The target is a DUF3173 family protein from Lactococcus lactis.

Target sequence: MKVITKEEIIAQTGISKSVASRVIREGKQEMVKRGYPFYSSKRLSFCPLDIVNDMLGLDLKGLEYNALKSIS

Starting nanobody, numbered sequentially along the chain: QVQLVESGGGLVQAGGSLRLSCAASGFISGDSLTHWYRQAPGKEREWVAAITYNGGKPHYADSVKGRFTISRDNAKNTVYLQMNSLKPEDTAVYYCNVLELPPDSGTKYYWGQGTQVTVSA

Predicted complex (target, then binder):
């Protein structure tokens, strides 16, 4: 599954830090509504790429979830 | 309130070029995105390209990369789609859309009425 971080949204789009944070927050909220409480953590700084692309109407590039865990 | 007016569509032979314009009336926030979508008869609407207001970073669907260029003129409050090397598959009504993303409130969408592009073989 591909995911995207706030930092990568900013890097690919140039939108503000505040709006990128909102996009991540709202994407996580959508995943919780879909039955994935893993995304309820406020410390979690990413959400699924497909949600973000739907919200922004874009085709951004993301990372595999396991790649994010090995980097952190 | 923002109104969007598309223009520049028409009939062109394959291999030709057109430039579409999306002129906005009213204020557009710096965190907005302008998209171009297209829809052929009987097909679902397809995303084509986007540009952010701040930074002017362009994004393209794979089907148009290298042929289409999106740009903006902030003084004229207008976004352009330069379409080169046109193919019959590019035939569609082209719509512009502005997605306004305030930091603390809901997303706003503004749509134009579309402009027809027809590419003959």

All structures and effects described here are model-based predictions, and none has been tested by experiment.

## Design 1: Three CDRs

L33M/H59I/L101A replaces binder Leu33 and Leu101, which rest on target Leu58 and Val19 respectively, and His59, which contacts target Gln12 and Leu58 and hydrogen-bonds to the Gln12 backbone. The combination is predicted to be severely damaging, and no reliable complex emerges. Isoleucine cannot supply the histidine's hydrogen bond and alanine has less reach than leucine, so several losses may add up.

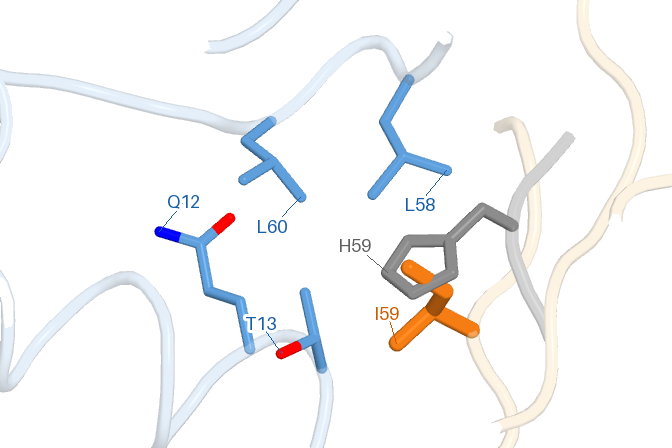
H59I near target Gln12, Thr13, Leu58 and Leu60, with the old side chain gray, the new one orange and target residues blue. Here and below, any dashes link polar atoms that lie close in one sampled model; the text counts only contacts that most of the models share.

## Design 2: Positions 101 and 106

L101Q/G106D alters the starting nanobody's CDR3, where Leu101 lies against target Val19 and Gly106 grazes target Arg22. This design is expected to be a weaker binder. Its placement is uncertain, but a polar glutamine may suit the valine poorly, and aspartate may restrict the loop.

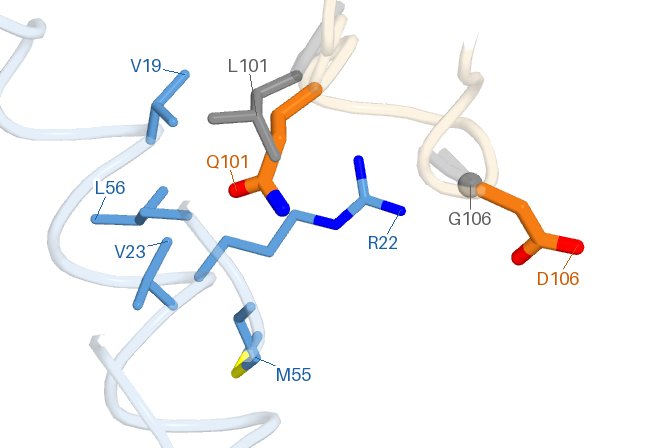
L101Q/G106D with target Val19, Arg22, Val23, Met55 and Leu56.

## Design 3: CDR2 and CDR3

K57T/P103I/S105T removes binder Lys57, which lies along target Thr13 and hydrogen-bonds to the target's Ala11 backbone. Binder Pro103 and Ser105 brush target Arg22, the proline also grazing Arg25. These mutations are expected to hurt, and the binding mode is unresolved. Threonine lacks lysine's reach, and losing the proline may loosen CDR3.

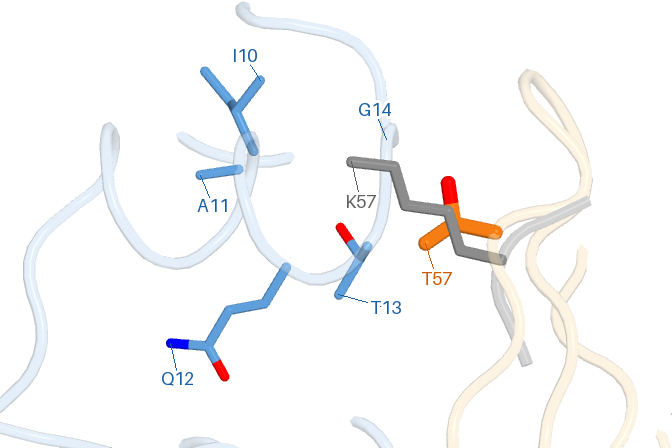
K57T beside target residues Ile10 to Gly14.

## Design 4: An isomer and two prolines

In L33I/G106P/T107P, binder Leu33 starts against target Leu58, Gly106 skims target Arg22, and Thr107 hydrogen-bonds to that arginine. The set is predicted to be tolerated, with essentially no change, and is not carried forward. Ile33 reaches both target Leu56 and Leu58, while Pro107 trades the hydrogen bond for packing on Arg22. That bond appears dispensable, at least in this combination.

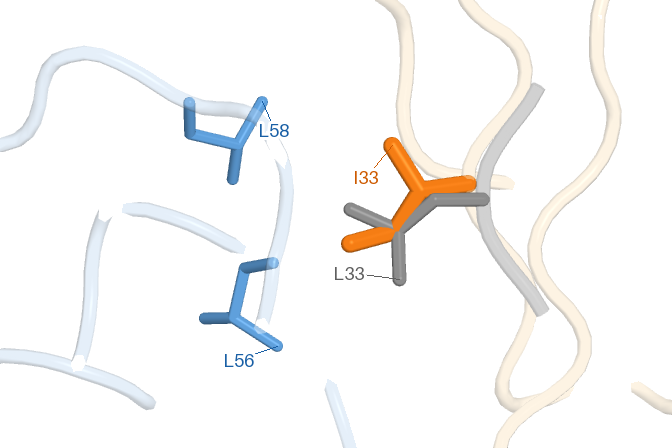
L33I with target Leu56 and Leu58.

## Design 5: Three polar side chains

T52S/L99N/T107N changes binder Thr52, which contacts target Thr13 and hydrogen-bonds to its backbone; Leu99, which sits on target Leu56; and Thr107, which bonds to target Arg22. Together they are predicted to diminish binding. No dependable pose is obtained, though placing polar Asn99 against a leucine is a plausible cost.

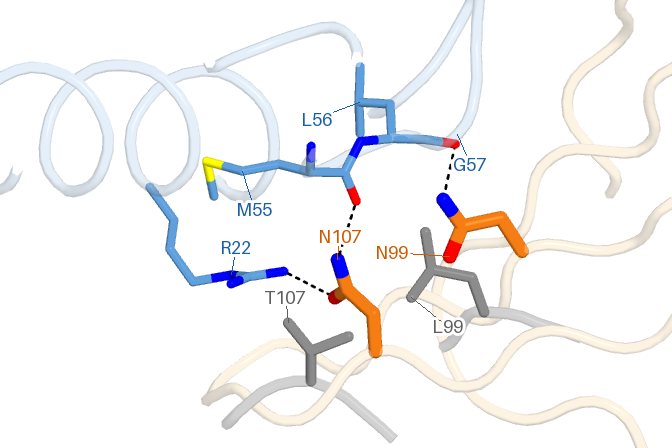
L99N/T107N near target Arg22, Met55, Leu56 and Gly57.

## Design 6: The end of CDR3

S105G/T107N/Y109R acts on binder Ser105, at the edge of target Arg22; Thr107, bonded to that arginine; and Tyr109, which has no lasting contact. It is predicted to boost binding greatly and becomes the template.

Asn107 keeps the hydrogen bond, Gly105 skims target Arg22 and Glu26, and Arg109 lightly meets target Asp54 to Gly57. Binder Asp31 gains packing on target Ile15, and Leu101 on target Leu56. Glycine may let the loop settle, and arginine may complement the acidic Asp54, but their contributions cannot be separated. T107N, shared with design 5, evidently does not decide the outcome alone.

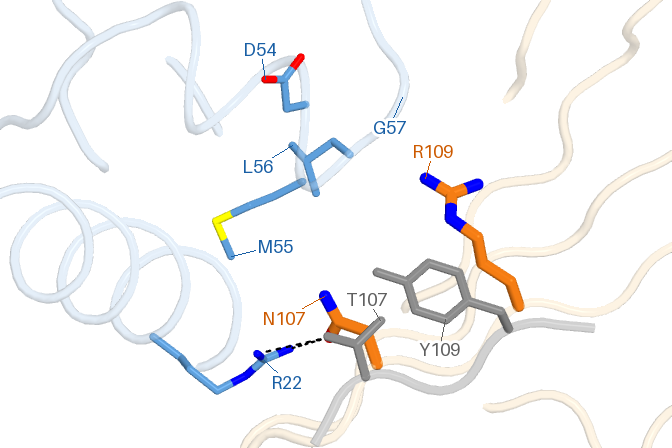
T107N/Y109R with target Arg22 and Asp54 to Gly57.

## Design 7: The CDR3 leucines

L99R/L101F replaces two template leucines that both touch target Leu56, with Leu101 also covering target Val19. A much weaker binder is expected. The packing contacts persist, Arg99 hydrogen-bonds to the target's Asp54 backbone, and the Phe101 backbone bonds to target Arg22. However, binder Asp31 loses target Ile15 and its bond to the target's Ser16 backbone. The larger side chains may shift the nanobody, costing more than the new bonds return.

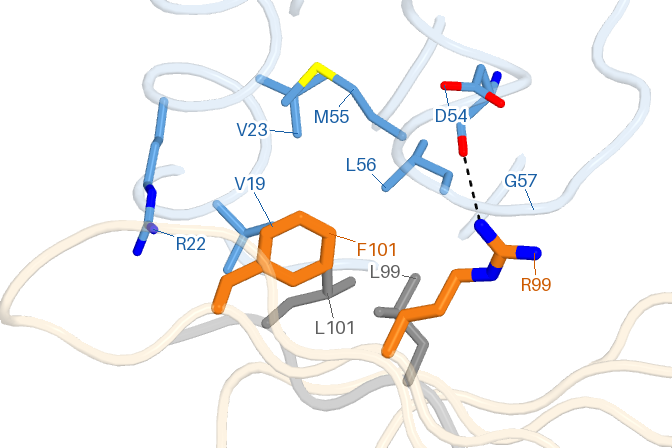
L99R/L101F with target Val19, Arg22, Val23 and Asp54 to Gly57.

## Design 8: CDR1 and CDR2

D31K/N54Q changes binder Asp31, which hydrogen-bonds to the side chain and backbone of target Ser16 and touches Ile15 and Val19, and binder Asn54, which grazes target Thr13 and Gly14. The pair is expected to hurt badly, leaving no trustworthy docking. Target Ser16 lies at the start of a helix, where an acidic hydrogen-bond acceptor is generally welcome and lysine is probably a poor substitute.

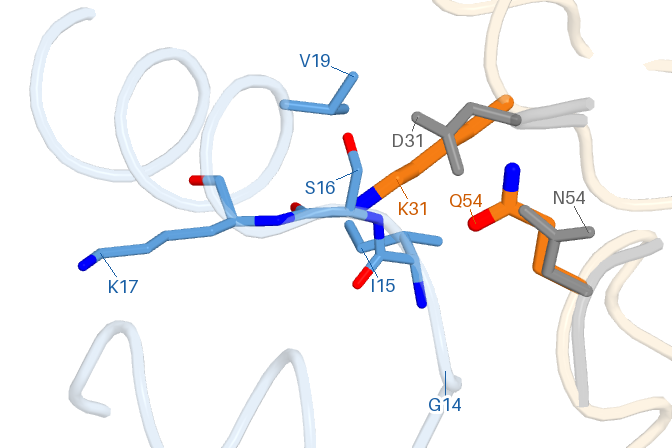
D31K/N54Q laid onto the template's pose, with target Gly14 to Lys17 and Val19.

## Design 9: The CDR3 tip

P103N/D104F replaces binder Pro103, whose backbone now hydrogen-bonds to target Arg22, and Asp104, which lightly touches it. The prediction is that binding diminishes sharply. The complex is too uncertain to read, but the loop loses both a rigid residue and a negative charge near the arginine, and either could matter.

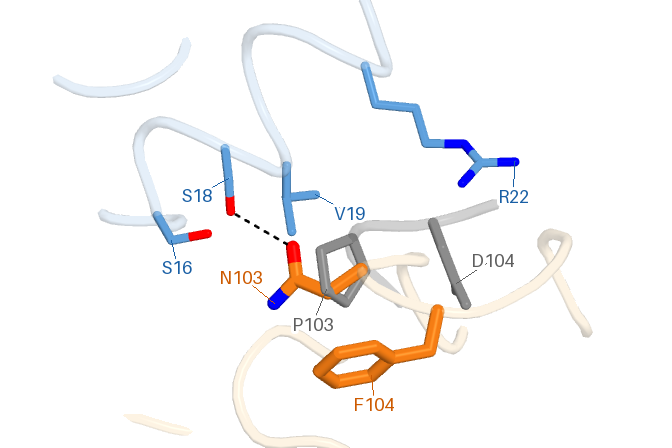
P103N/D104F near target Ser16, Ser18, Val19 and Arg22.

## Design 10: Positions 55 and 58

G55S/P58T alters two CDR2 residues that make no persistent contact with the target. It is predicted to be advantageous and becomes the new template. Ser55 hydrogen-bonds to the target's Thr13 backbone and rests on Gly14, while Thr58 stays out of contact. Binder His59 regains packing on target Gln12, and Asp31 gives up target Ile15. A small hydroxyl side chain seems to suit this exposed backbone, although Thr58 could also help by reshaping the loop.

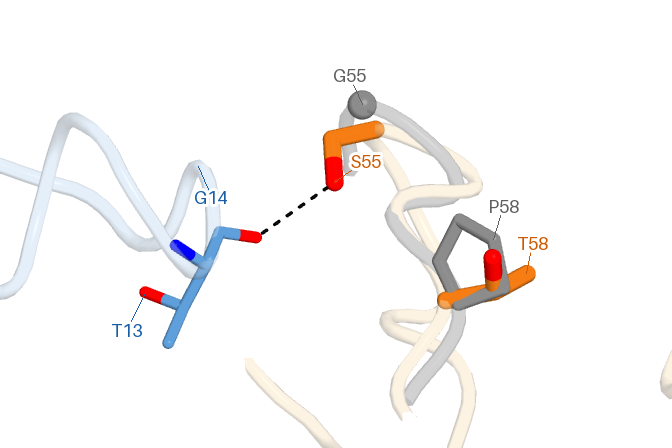
G55S/P58T with target Thr13 and Gly14.

## Design 11: Positions 31, 55 and 105

D31N/S55R/G105A changes binder Asp31, bonded to target Ser16; Ser55, bonded to the target's Thr13 backbone; and Gly105, which skims target Arg22 and Glu26. This is predicted to be highly damaging. The model finds no convincing arrangement; arginine may be too large for the serine's site, and Asn31 lacks the aspartate's charge.

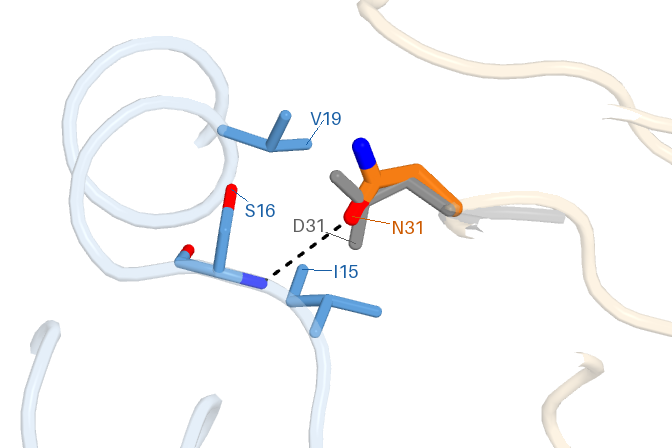
D31N near target Ile15, Ser16 and Val19.

## Design 12: Positions 31, 102 and 105

D31N/P102L/G105A again replaces binder Asp31 at target Ser16 and Gly105 near target Arg22, along with Pro102, whose backbone bonds to that arginine. Binding is predicted to diminish. Asn31 retains both bonds to Ser16, and the Leu102 and Ala105 backbones bond to Arg22, but binder Pro103 loses its bond there. Charge or loop shape may matter more than these contacts reveal. The milder loss relative to design 11 suggests that S55R is costlier than P102L.

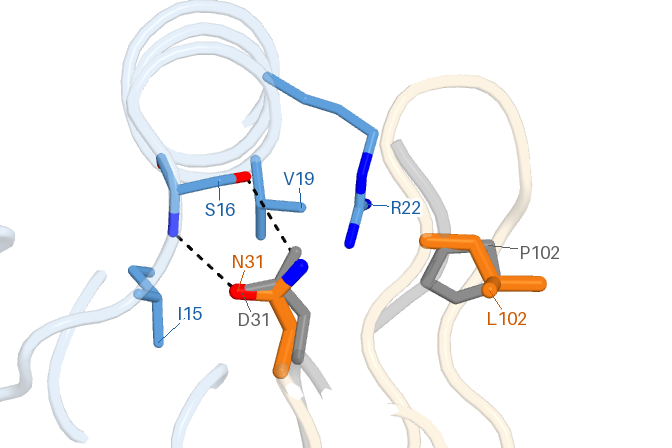
D31N/P102L with target Ile15, Ser16, Val19 and Arg22.

## Design 13: Leu99 and the proline pair

L99F/P102E/P103V replaces binder Leu99, on target Leu56, and two prolines whose backbones bond to target Arg22, with Pro103 also touching target Val19. The result is expected to be a far weaker binder. Phe99 spreads onto target Met55 and Glu102 keeps its backbone bond, but Val103 moves to target Ser18, abandoning Val19 and Arg22. The prolines may be needed to hold the loop against this helix.

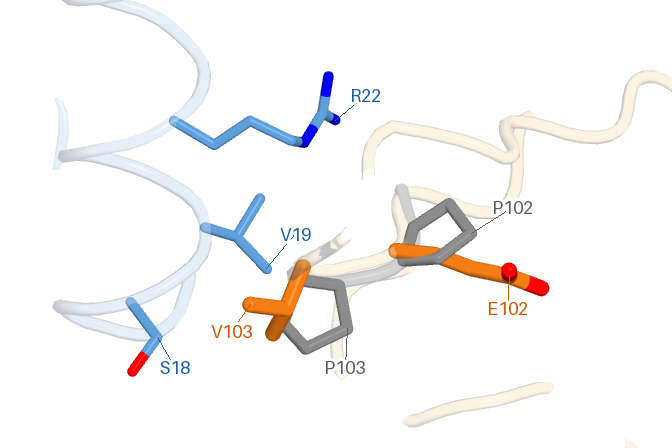
P102E/P103V with target Ser18, Val19 and Arg22.

## Design 14: Glycine and proline

L33G/S55P removes binder Leu33, now against target Leu56 and Leu58, and Ser55, which engages target Thr13 and Gly14. These mutations are expected to hurt considerably. Neither new residue holds a contact, and packing gained elsewhere, including binder His35 on target Leu58, does not compensate. Glycine probably leaves a hydrophobic gap, while proline cannot donate a hydrogen bond.

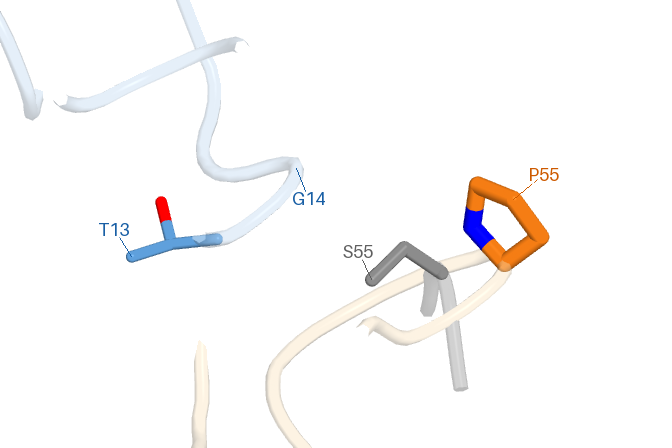
S55P beside target Thr13 and Gly14.

## Design 15: Positions 31 and 102

D31A/P102N changes the binder aspartate that bonds to target Ser16 and a proline whose backbone bonds to target Arg22. A large drop in binding is predicted, with no well-defined complex. Alanine cannot accept side-chain hydrogen bonds, and asparagine may make CDR3 more flexible.

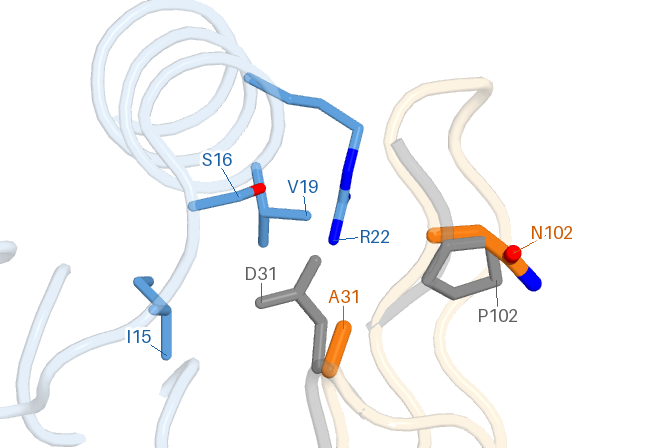
D31A/P102N near target Ile15, Ser16, Val19 and Arg22.

## Design 16: Two aromatics and a valine

S55Y/H59W/L99V replaces binder Ser55 and His59, bonded to the backbones of target Thr13 and Gln12 respectively, and Leu99, on target Leu56. The combination is predicted to be very damaging. Tyr55 touches target Gly14 and Trp59 packs against target Thr13, Leu58 and Leu60, but both hydrogen bonds vanish, as do those from binder Thr52 and Pro103. Val99 only grazes Leu56. Aromatic bulk appears to disrupt CDR2's polar fit, while valine seems too short.

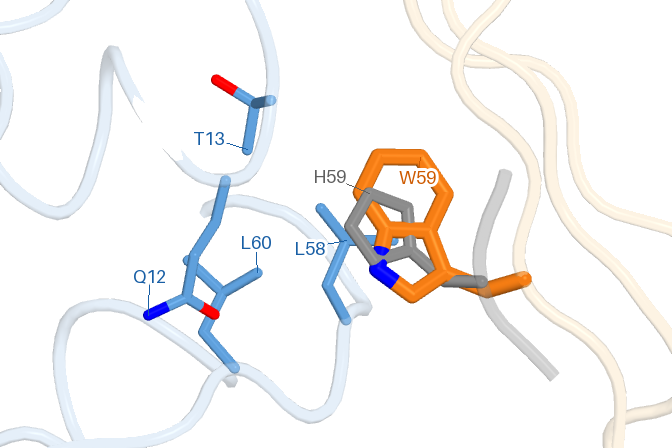
H59W with target Gln12, Thr13, Leu58 and Leu60.

## Design 17: Positions 31 and 105

D31N/G105S alters binder Asp31, at target Ser16 and Val19, and Gly105, near target Arg22 and Glu26. It is expected to hurt. Asn31 gains target Ile15 and keeps the bond to the Ser16 backbone but loses the one to its side chain, while Ser105 grazes only Arg22. Lost charge or reduced loop freedom could be responsible; the two are not separated.

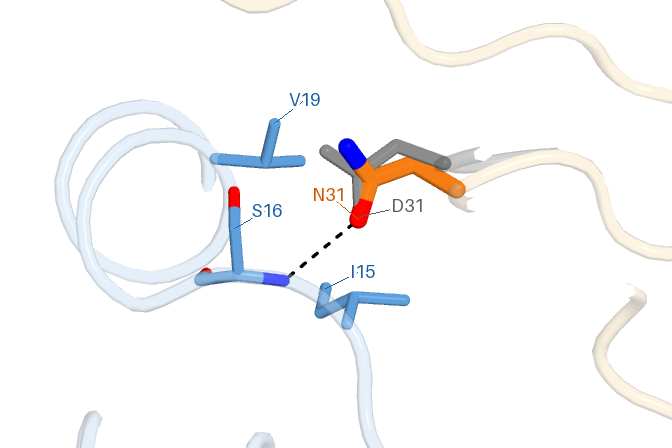
D31N with target Ile15, Ser16 and Val19.

## What the predictions favor

The best overall is design 10, which carries G55S/P58T/S105G/T107N/Y109R. It is expected to be a much stronger binder than the starting nanobody, although its modelled interface is only moderately confident.

Final sequence: QVQLVESGGGLVQAGGSLRLSCAASGFISGDSLTHWYRQAPGKEREWVAAITYNSGKTHYADSVKGRFTISRDNAKNTVYLQMNSLKPEDTAVYYCNVLELPPDGGNKRYWGQGTQVTVSA

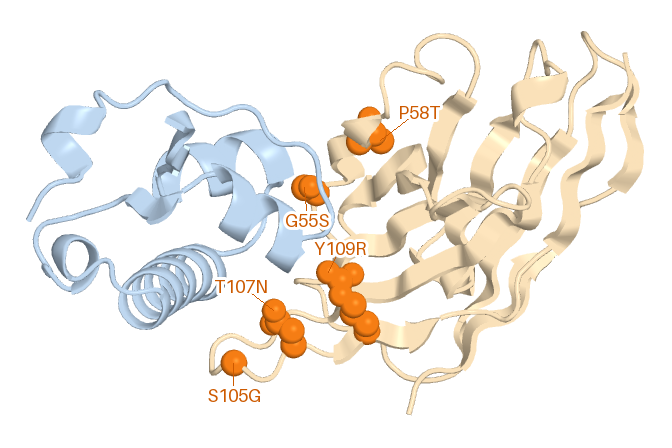
The final complex, with the target pale blue, the binder pale orange and side chains that differ from the start as orange spheres.

The predictions favor medium-sized aliphatic residues over the target's Val19, Leu56 and Leu58, supplied by binder Leu33, Leu99 and Leu101, with isoleucine apparently tolerated at 33. Around this patch, the target's exposed backbone needs hydrogen-bond partners: binder Thr52 and Ser55 for Thr13, His59 for Gln12, and the unvaried His35 and Trp47 for Gly57. Target Ser16 appears to prefer binder Asp31, since every design replacing it fares worse, even with asparagine. Target Arg22 is held by the backbones of binder Pro102 and Pro103 and by Asn107, in a loop that does best with Gly105 and Arg109.

Because the mutations come in groups, individual preferences remain inferences. The pattern argues against bulky residues at binder positions 55 and 59, changes of size or polarity at the three leucines, loss of the charge at 31, and removal of either CDR3 proline.